A tryptophan sits on a helix, just past a pair of aspartates, and it is our landmark on the target, a DUF6471 domain-containing protein from Caballeronia. Every binding verdict here comes from a prediction, and every structure is likewise computed, not measured.

Here is the target: MTDAERAWADLASRVARVALTRKDISYAALVEALATIGIAESERAIVSRVSRGTLRLSMLLQILSVGGNRLPRLWLQAFTAVDDWPSAAQAVIRAELSQRSDAVGPPIVTTKELAHRLQSFGAPVTLPTLSAHVASGTMPLALFLQCITALNSRSLDDFIDFEDLLAVAQSKK

And here is our starting minibinder, 68 residues long: DERRFYLAFMKVLREAIKEKGVSKDDRTRFSGKAFRIFFKELQKLYESDEDDDSLIDEMVDAIRELFR

Predicted complex (target, then binder):
Amino acid sequence: MTDAERAWADLASRVARVALTRKDISYAALVEALATIGIAESERAIVSRVSRGTLRLSMLLQILSVGGNRLPRLWLQAFTAVDDWPSAAQAVIRAELSQRSDAVGPPIVTTKELAHRLQSFGAPVTLPTLSAHVASGTMPLALFLQCITALNSRSLDDFIDFEDLLAVAQSKK
Amino acid sequence: DERRFYLAFMKVLREAIKEKGVSKDDRTRFSGKAFRIFFKELQKLYESDEDDDSLIDEMVDAIRELFR
């Protein structure tokens, strides 16, 4: 893991931990809430993913949902239009690309342009890899943070200062 | 507020899953549909002057209807 990859993972860890802390959710309570909605994850696996910042965007959406968090307004309609968590993550990514909650119509920023911006951060993501994550809803949260930084999106301001995202993006490595 | 709304949601969801005996394989799909109802009704909480108790009752009724 490069220093840059570690920095983005640390930010992903921070976002997830803030989401839990703001709602006073223990890992044991999170495991129980996820199990109620049909998501079987061990406490150890969740703790590991959150502490290492290796969780997917879909897991953040699960955490926000079971904690009863207010969703960013941009995500709300996109999130409510789908029945599964990878599809919810896909819809959120598309809403961010289009800057519209319904995700209908062409994106304001193409996947090609987004990949170009991400490469300026020194992150080793390729256009095919980015496109696959957008299409499947399997994007790591760390990559999603890079995406919203490149999009100048303030959707996560309740969980992380945008200046901290910029600082990592500008450090290149 | 949002917490009262969420607690009511989880209560009715848990009861409905138990009453219907939803299989493990179906729980994710059912929960996705239930969260769609929850967030749709929660949007009304932010965007309307409707009474919180009325919105909670609407959500609870919609969740119960989902499982009929």

We begin with binder mutations Phe35→Glu and Tyr46→Trp. Neither original residue has contacts we can trust, because the starting design cannot be reliably placed on the target. Introducing the pair lowers predicted affinity. The placement is still uncertain, so contacts offer no explanation. The start remains our working design, which we replace only when a variant beats it.

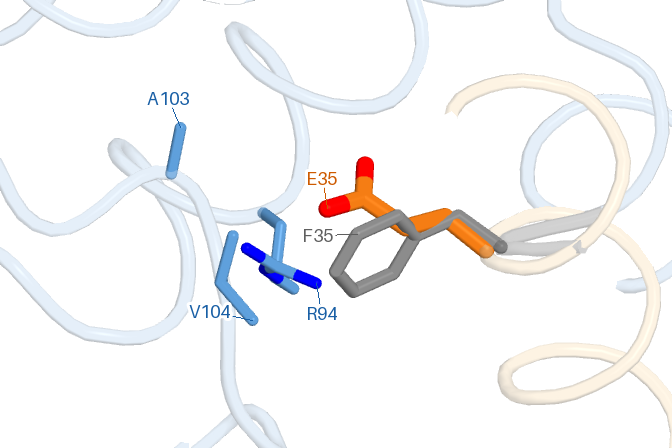
Phe35→Glu near target Arg94, Ala103 and Val104, with the old binder overlaid on the new pose, the old side chain gray, the new orange and target residues blue. In every panel, a dashed line is a polar contact in that particular model; the text goes by what most predictions agree on, which may be fewer bonds.

Next come Leu13→Phe in the binder's first helix and Gly32→Ala in its second, again with no known contacts. This variant is expected to bind more strongly than the working design, and we keep both mutations. Now we have a defined complex: Phe13 rests on target Thr36 and Ile37, and Ala32 on target Asp84 and Trp85, our landmark. Added nonpolar surface may help, as may a steadier helix without glycine, but we cannot divide the credit.

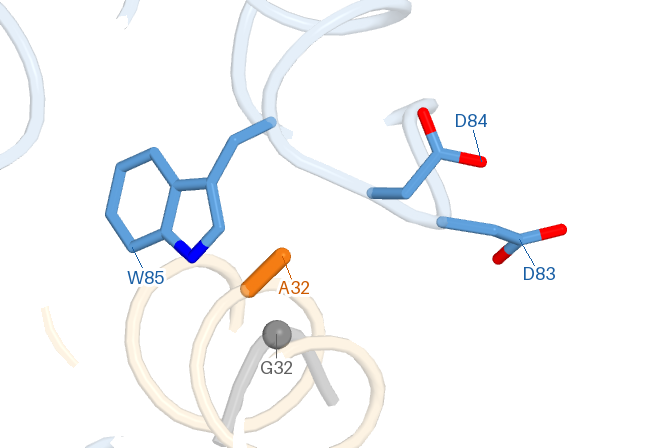
Gly32→Ala beside target Asp83, Asp84 and Trp85.

Now take Phe35→Trp and Phe39→Leu, midway along the second helix. Phe35 touches target Ser65, Val66 and Trp85, while Phe39 meets Ser65, Leu71, Leu76 and Phe79. Compared with the working design, this binder shows a loss of predicted affinity. Trp35 gives up target Val66, Leu39 gives up Ser65, and binder Thr28 loses a backbone hydrogen bond to target Ile37. Perhaps the reshaped face seats the helix less well.

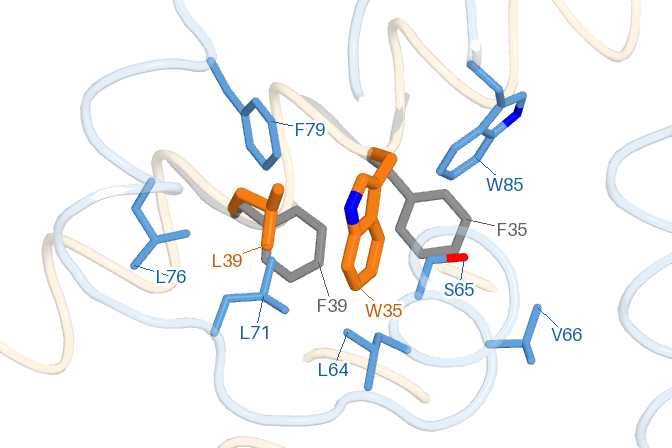
Phe35→Trp and Phe39→Leu among target Ser65, Val66, Leu71, Leu76, Phe79 and Trp85.

What about Ala32→Ser alone, where the binder lies against target Asp84 and Trp85? Modelled binding is impaired. The serine hydrogen-bonds to the backbone of target Asp83, but binder Thr28 and Ser31 lose their hydrogen bonds to Trp85. The new polar contact seems to come at its neighbours' expense.

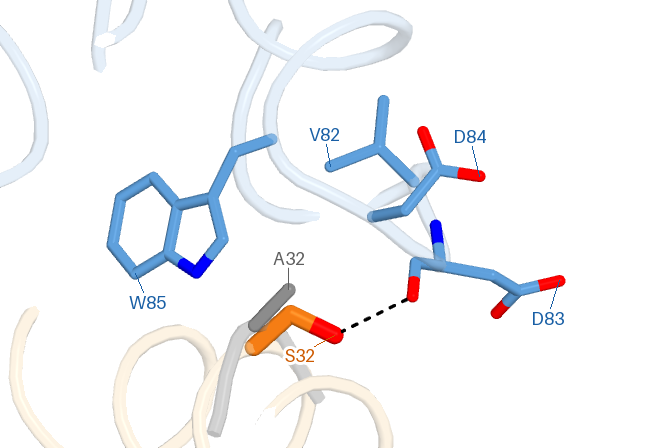
Ala32→Ser with target Val82, Asp83, Asp84 and Trp85.

Arg14→Val and Arg27→Tyr replace binder arginines that respectively hydrogen-bond to target Thr36 and lean on Gly38. The predicted binding verdict: greatly worsened. No dependable complex emerges, so we cannot trace the damage to either mutation.

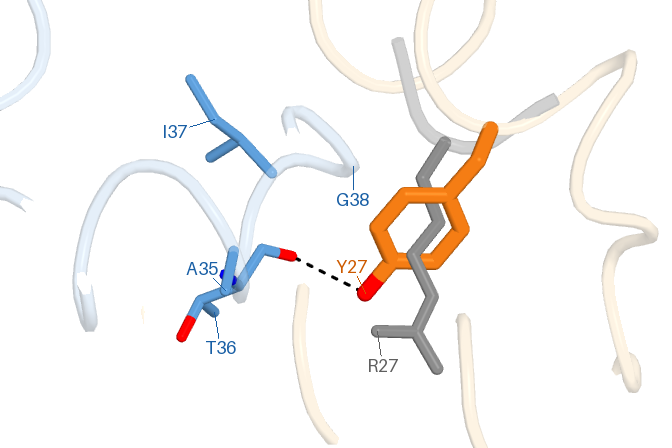
Arg27→Tyr by target Ala35, Thr36, Ile37 and Gly38.

We turn to Met10→Gln and Arg27→Leu, whose original side chains touch target Thr36 and Gly38, respectively. Introducing them leaves predicted affinity about where it is. Gln10 finds no lasting partner, while Leu27 lies against target Ile37 and Gly38. Arginine is apparently dispensable at binder position 27, though we carry neither mutation forward.

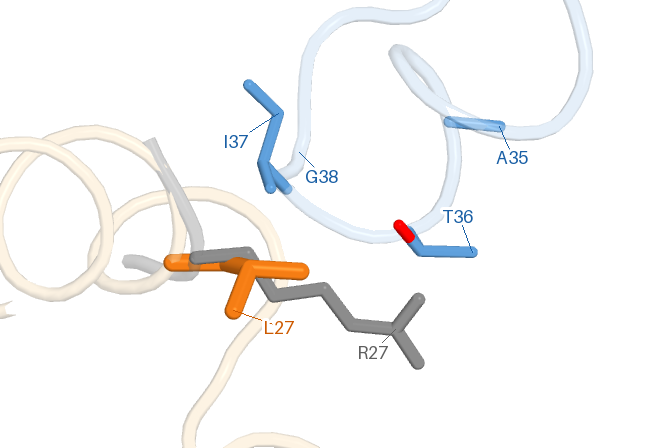
Arg27→Leu by target Ala35, Thr36, Ile37 and Gly38.

Further along the second helix, Gln43→Leu changes a residue that touches target Leu76. This variant is predicted to bind more tightly, and it becomes the working design. The leucine settles against target Arg73 and Gln77. Elsewhere, binder Glu2 gains a salt bridge to target Arg70, and binder Arg36 and Tyr46 reach target Ala81 and Leu76. A nonpolar, helix-friendly residue here may let the whole binder sit better.

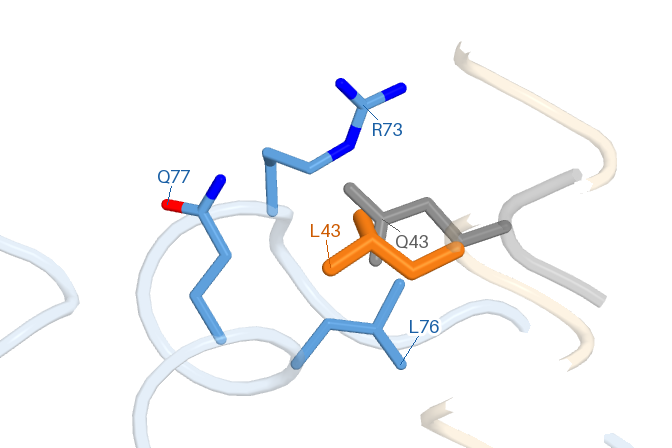
Gln43→Leu with target Arg73, Leu76 and Gln77.

Consider Phe13→Leu with Ser31→Tyr. Phe13 covers target Thr36 and Ile37, and Ser31 hydrogen-bonds to the target's Ile37 backbone and Trp85. Against the working design, this binder shows a large loss of computed affinity. It can no longer be placed with confidence. Tyrosine plausibly overfills the serine's space, though losing the phenyl ring may also matter.

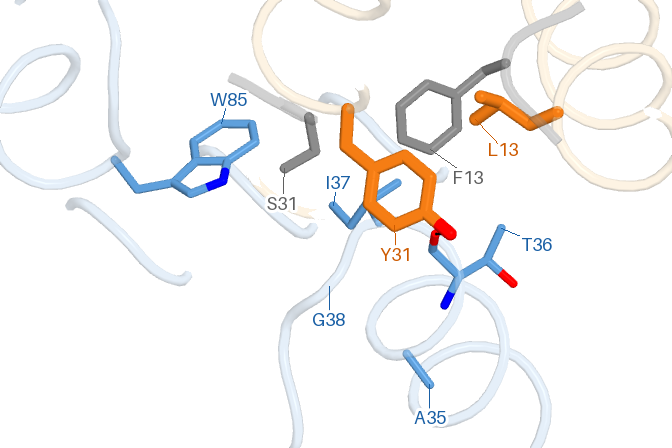
Ser31→Tyr and Phe13→Leu around target Thr36, Ile37, Gly38 and Trp85.

Then we have Tyr6→His and Thr28→Gln. Tyr6 hydrogen-bonds to the backbone of target Val66; Thr28 bonds to that of Gly38 and, through its own backbone, to Trp85. In predicted binding, the variant is improved, so both mutations stay. His6 bonds to the target backbone at Ser65, Val66 and Gly68. Gln28 keeps the threonine's bonds, adds a backbone bond to target Ile37 and rests on Gly38 and Ile39. Binder Arg14 also gains a salt bridge with target Glu32. Either mutation may help by better satisfying the target's exposed backbone.

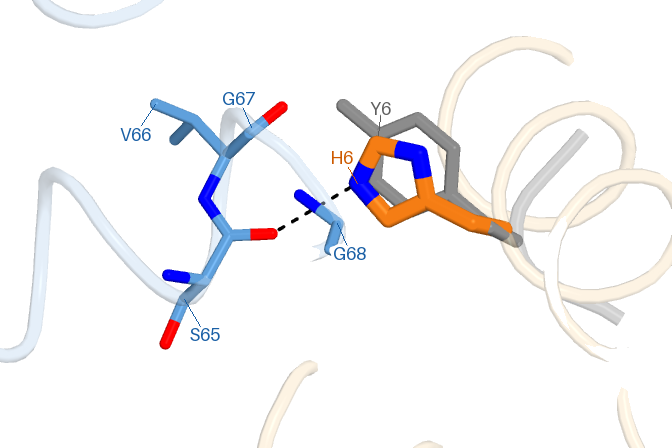
Tyr6→His with target Ser65, Val66, Gly67 and Gly68.

Now for Arg3→Glu and Tyr46→Arg. Arg3 has no regular partner, whereas Tyr46 lies on target Arg70, Arg73 and Leu76. The computed verdict on binding: roughly steady, so the working design stands. Arg46 still touches target Arg70 and Leu76 and hydrogen-bonds to the Leu71 backbone, which may offset the lost ring. Glu3 remains unengaged.

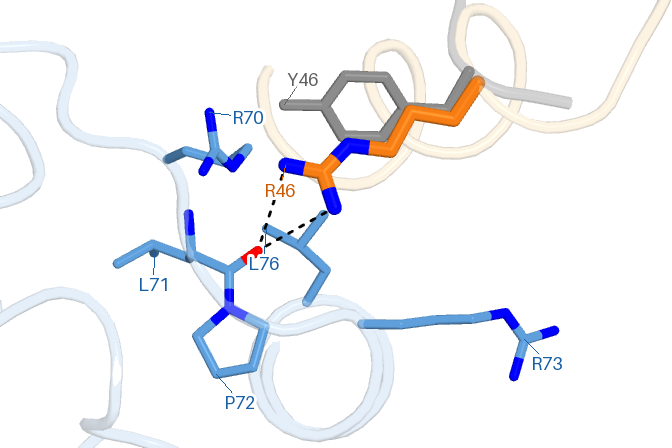
Tyr46→Arg among target Arg70, Leu71, Pro72, Arg73 and Leu76.

Ser31→Leu and Leu43→Trp alter the serine bridging target Ile37 and Trp85 and the leucine now against Leu76 and Gln77. Introducing them sharply lowers predicted affinity. There is no trustworthy complex to inspect. Again a larger residue at binder position 31 accompanies a collapse, suggesting crowding, but the new tryptophan could also be responsible.

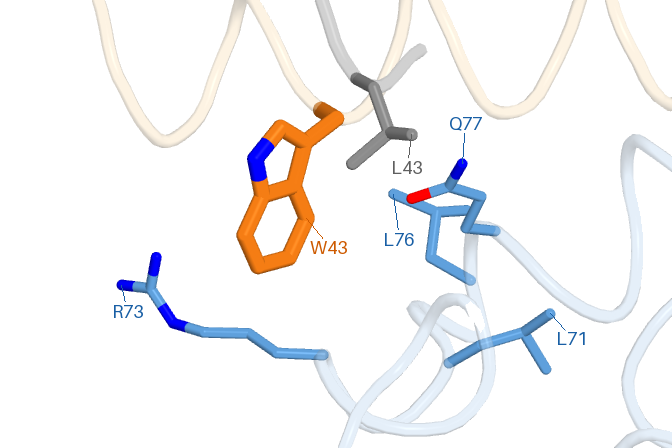
Leu43→Trp with target Leu71, Arg73, Leu76 and Gln77.

Next, Lys33→Gln changes a contact with target Asp83, and Leu43→Ala shortens the side chain on Leu76 and Gln77. We expect binding on par with the working design, which we retain. Gln33 still touches target Asp83, while Ala43 falls out of contact. So leucine's own contacts seem a poor explanation for its earlier benefit; removing glutamine may matter more.

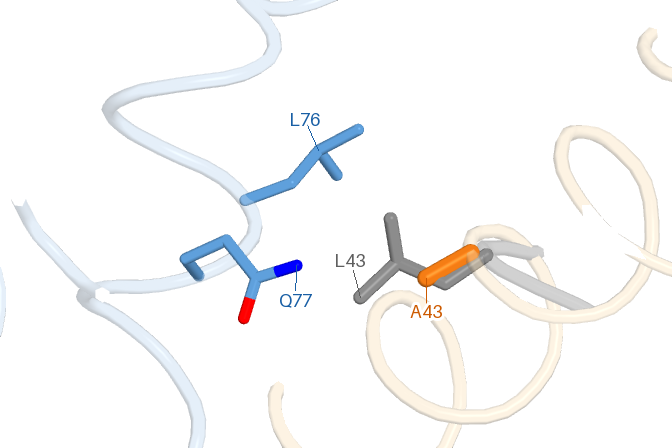
Leu43→Ala opposite target Leu76 and Gln77.

Ala32→Glu and Phe35→Lys put charges at two binder positions that both touch target Trp85. Relative to the working design, this binder shows a steep drop in modelled affinity. The glutamate lies against target Asp83 and Asp84, and the lysine hydrogen-bonds to the backbone of Phe79 and Val82. Likely costs are repulsion between acids and the burial of a charge where a ring used to be.

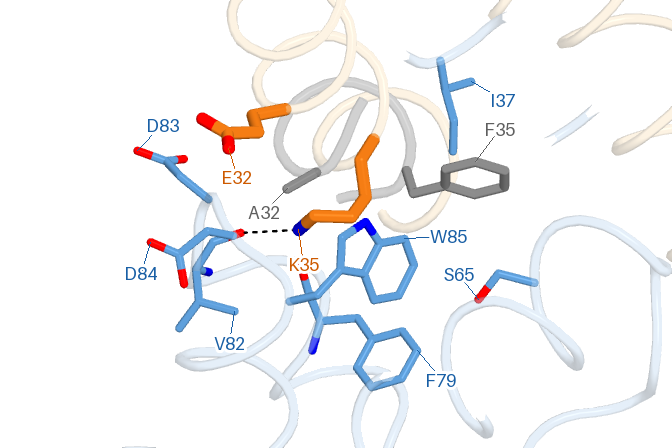
Phe35→Lys and Ala32→Glu near target Phe79, Val82, Asp83, Asp84 and Trp85.

Take Arg14→Met and Arg36→Asp. Arg14 pairs with target Glu32, while Arg36 touches target Thr80 and Ala81 and bonds to the Val82 backbone. As for binding, the prediction is essentially unchanged, and we adopt neither. Met14 only grazes target Thr36, Asp36 retains a bond to Val82, and binder Glu47 gains one to target Gln77. The lost salt bridge appears expendable, or compensated.

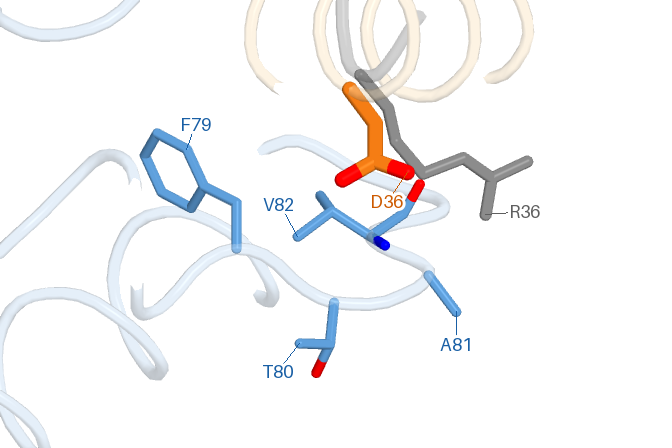
Arg36→Asp beside target Phe79, Thr80, Ala81 and Val82.

Phe35→Tyr adds a hydroxyl to the ring on target Ser65, Val66 and Trp85, while Arg36→Leu replaces the arginine bonded to Val82. The predicted verdict: worsened binding. Tyr35 bonds to the backbone of target Ser65, and Leu36 touches Phe79 and Val82, but binder His6 loses its bonds to target Val66 and Gly68. The hydroxyl may disturb that network, although the leucine could contribute.

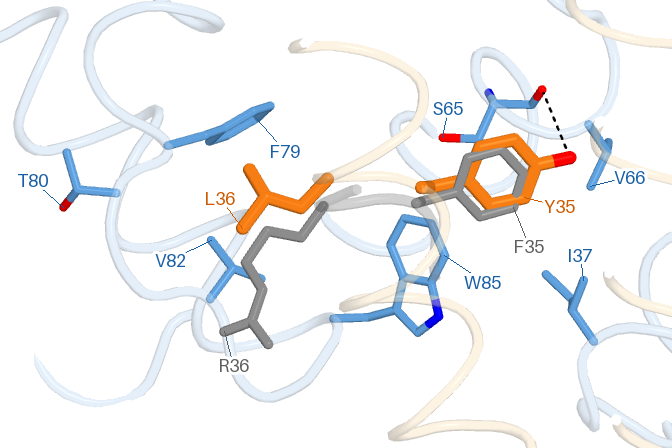
Phe35→Tyr and Arg36→Leu among target Ser65, Val66, Phe79, Val82 and Trp85.

Now Phe39→Ser accompanies another try of Tyr46→Arg. Phe39 touches target Ser65, Leu71, Leu76 and Phe79, and Tyr46 meets Arg70, Arg73 and Leu76. Introducing both raises predicted affinity, and we keep them. Ser39 still touches target Leu76 and Phe79, while binder Phe35 trades target Val66 for Leu71 and Phe79. Arg46 bonds to the target's Leu71 backbone, despite the nearby like charge of Arg70. Since Tyr46→Arg makes little difference in its earlier pairing, the serine may help by making room for Phe35, but no variant isolates it.

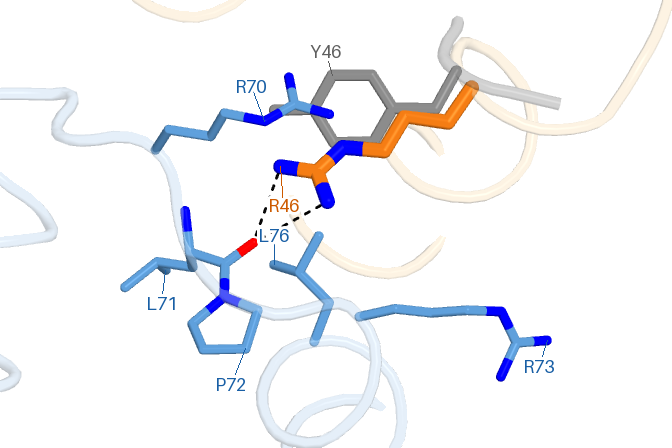
Tyr46→Arg with target Arg70, Leu71, Pro72, Arg73 and Leu76.

That gives us the best design overall, with a confidently modelled interface and far better predicted binding than the start. It carries Tyr6→His, Leu13→Phe, Thr28→Gln, Gly32→Ala, Phe39→Ser, Gln43→Leu and Tyr46→Arg.

Here is its sequence: DERRFHLAFMKVFREAIKEKGVSKDDRQRFSAKAFRIFSKELLKLRESDEDDDSLIDEMVDAIRELFR

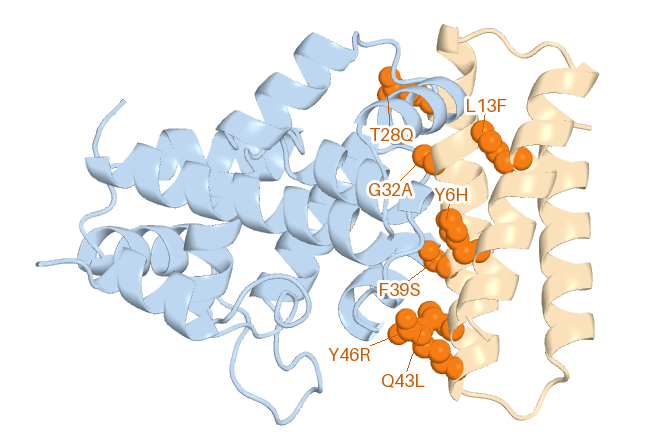
The final complex, with the target pale blue, the binder pale orange and side chains that differ from the start as orange spheres.

So what does this target want? Around its Trp85, the predictions favor a small hydrogen-bonding serine at binder position 31, alanine at 32 and phenylalanine at 35. They favor binder His6 and Gln28 along the target's exposed backbone, and Phe13 over target Thr36 and Ile37. Toward target Leu76, they favor a small residue at binder position 39 together with arginine at 46, and a modest nonpolar one at 43. Most of these preferences rest on paired mutations, so hold them loosely. What they discourage is a hydroxyl at 32 and, in the combinations tried, bulk at 31, charges at 32 and 35, and a larger or more polar ring at 35.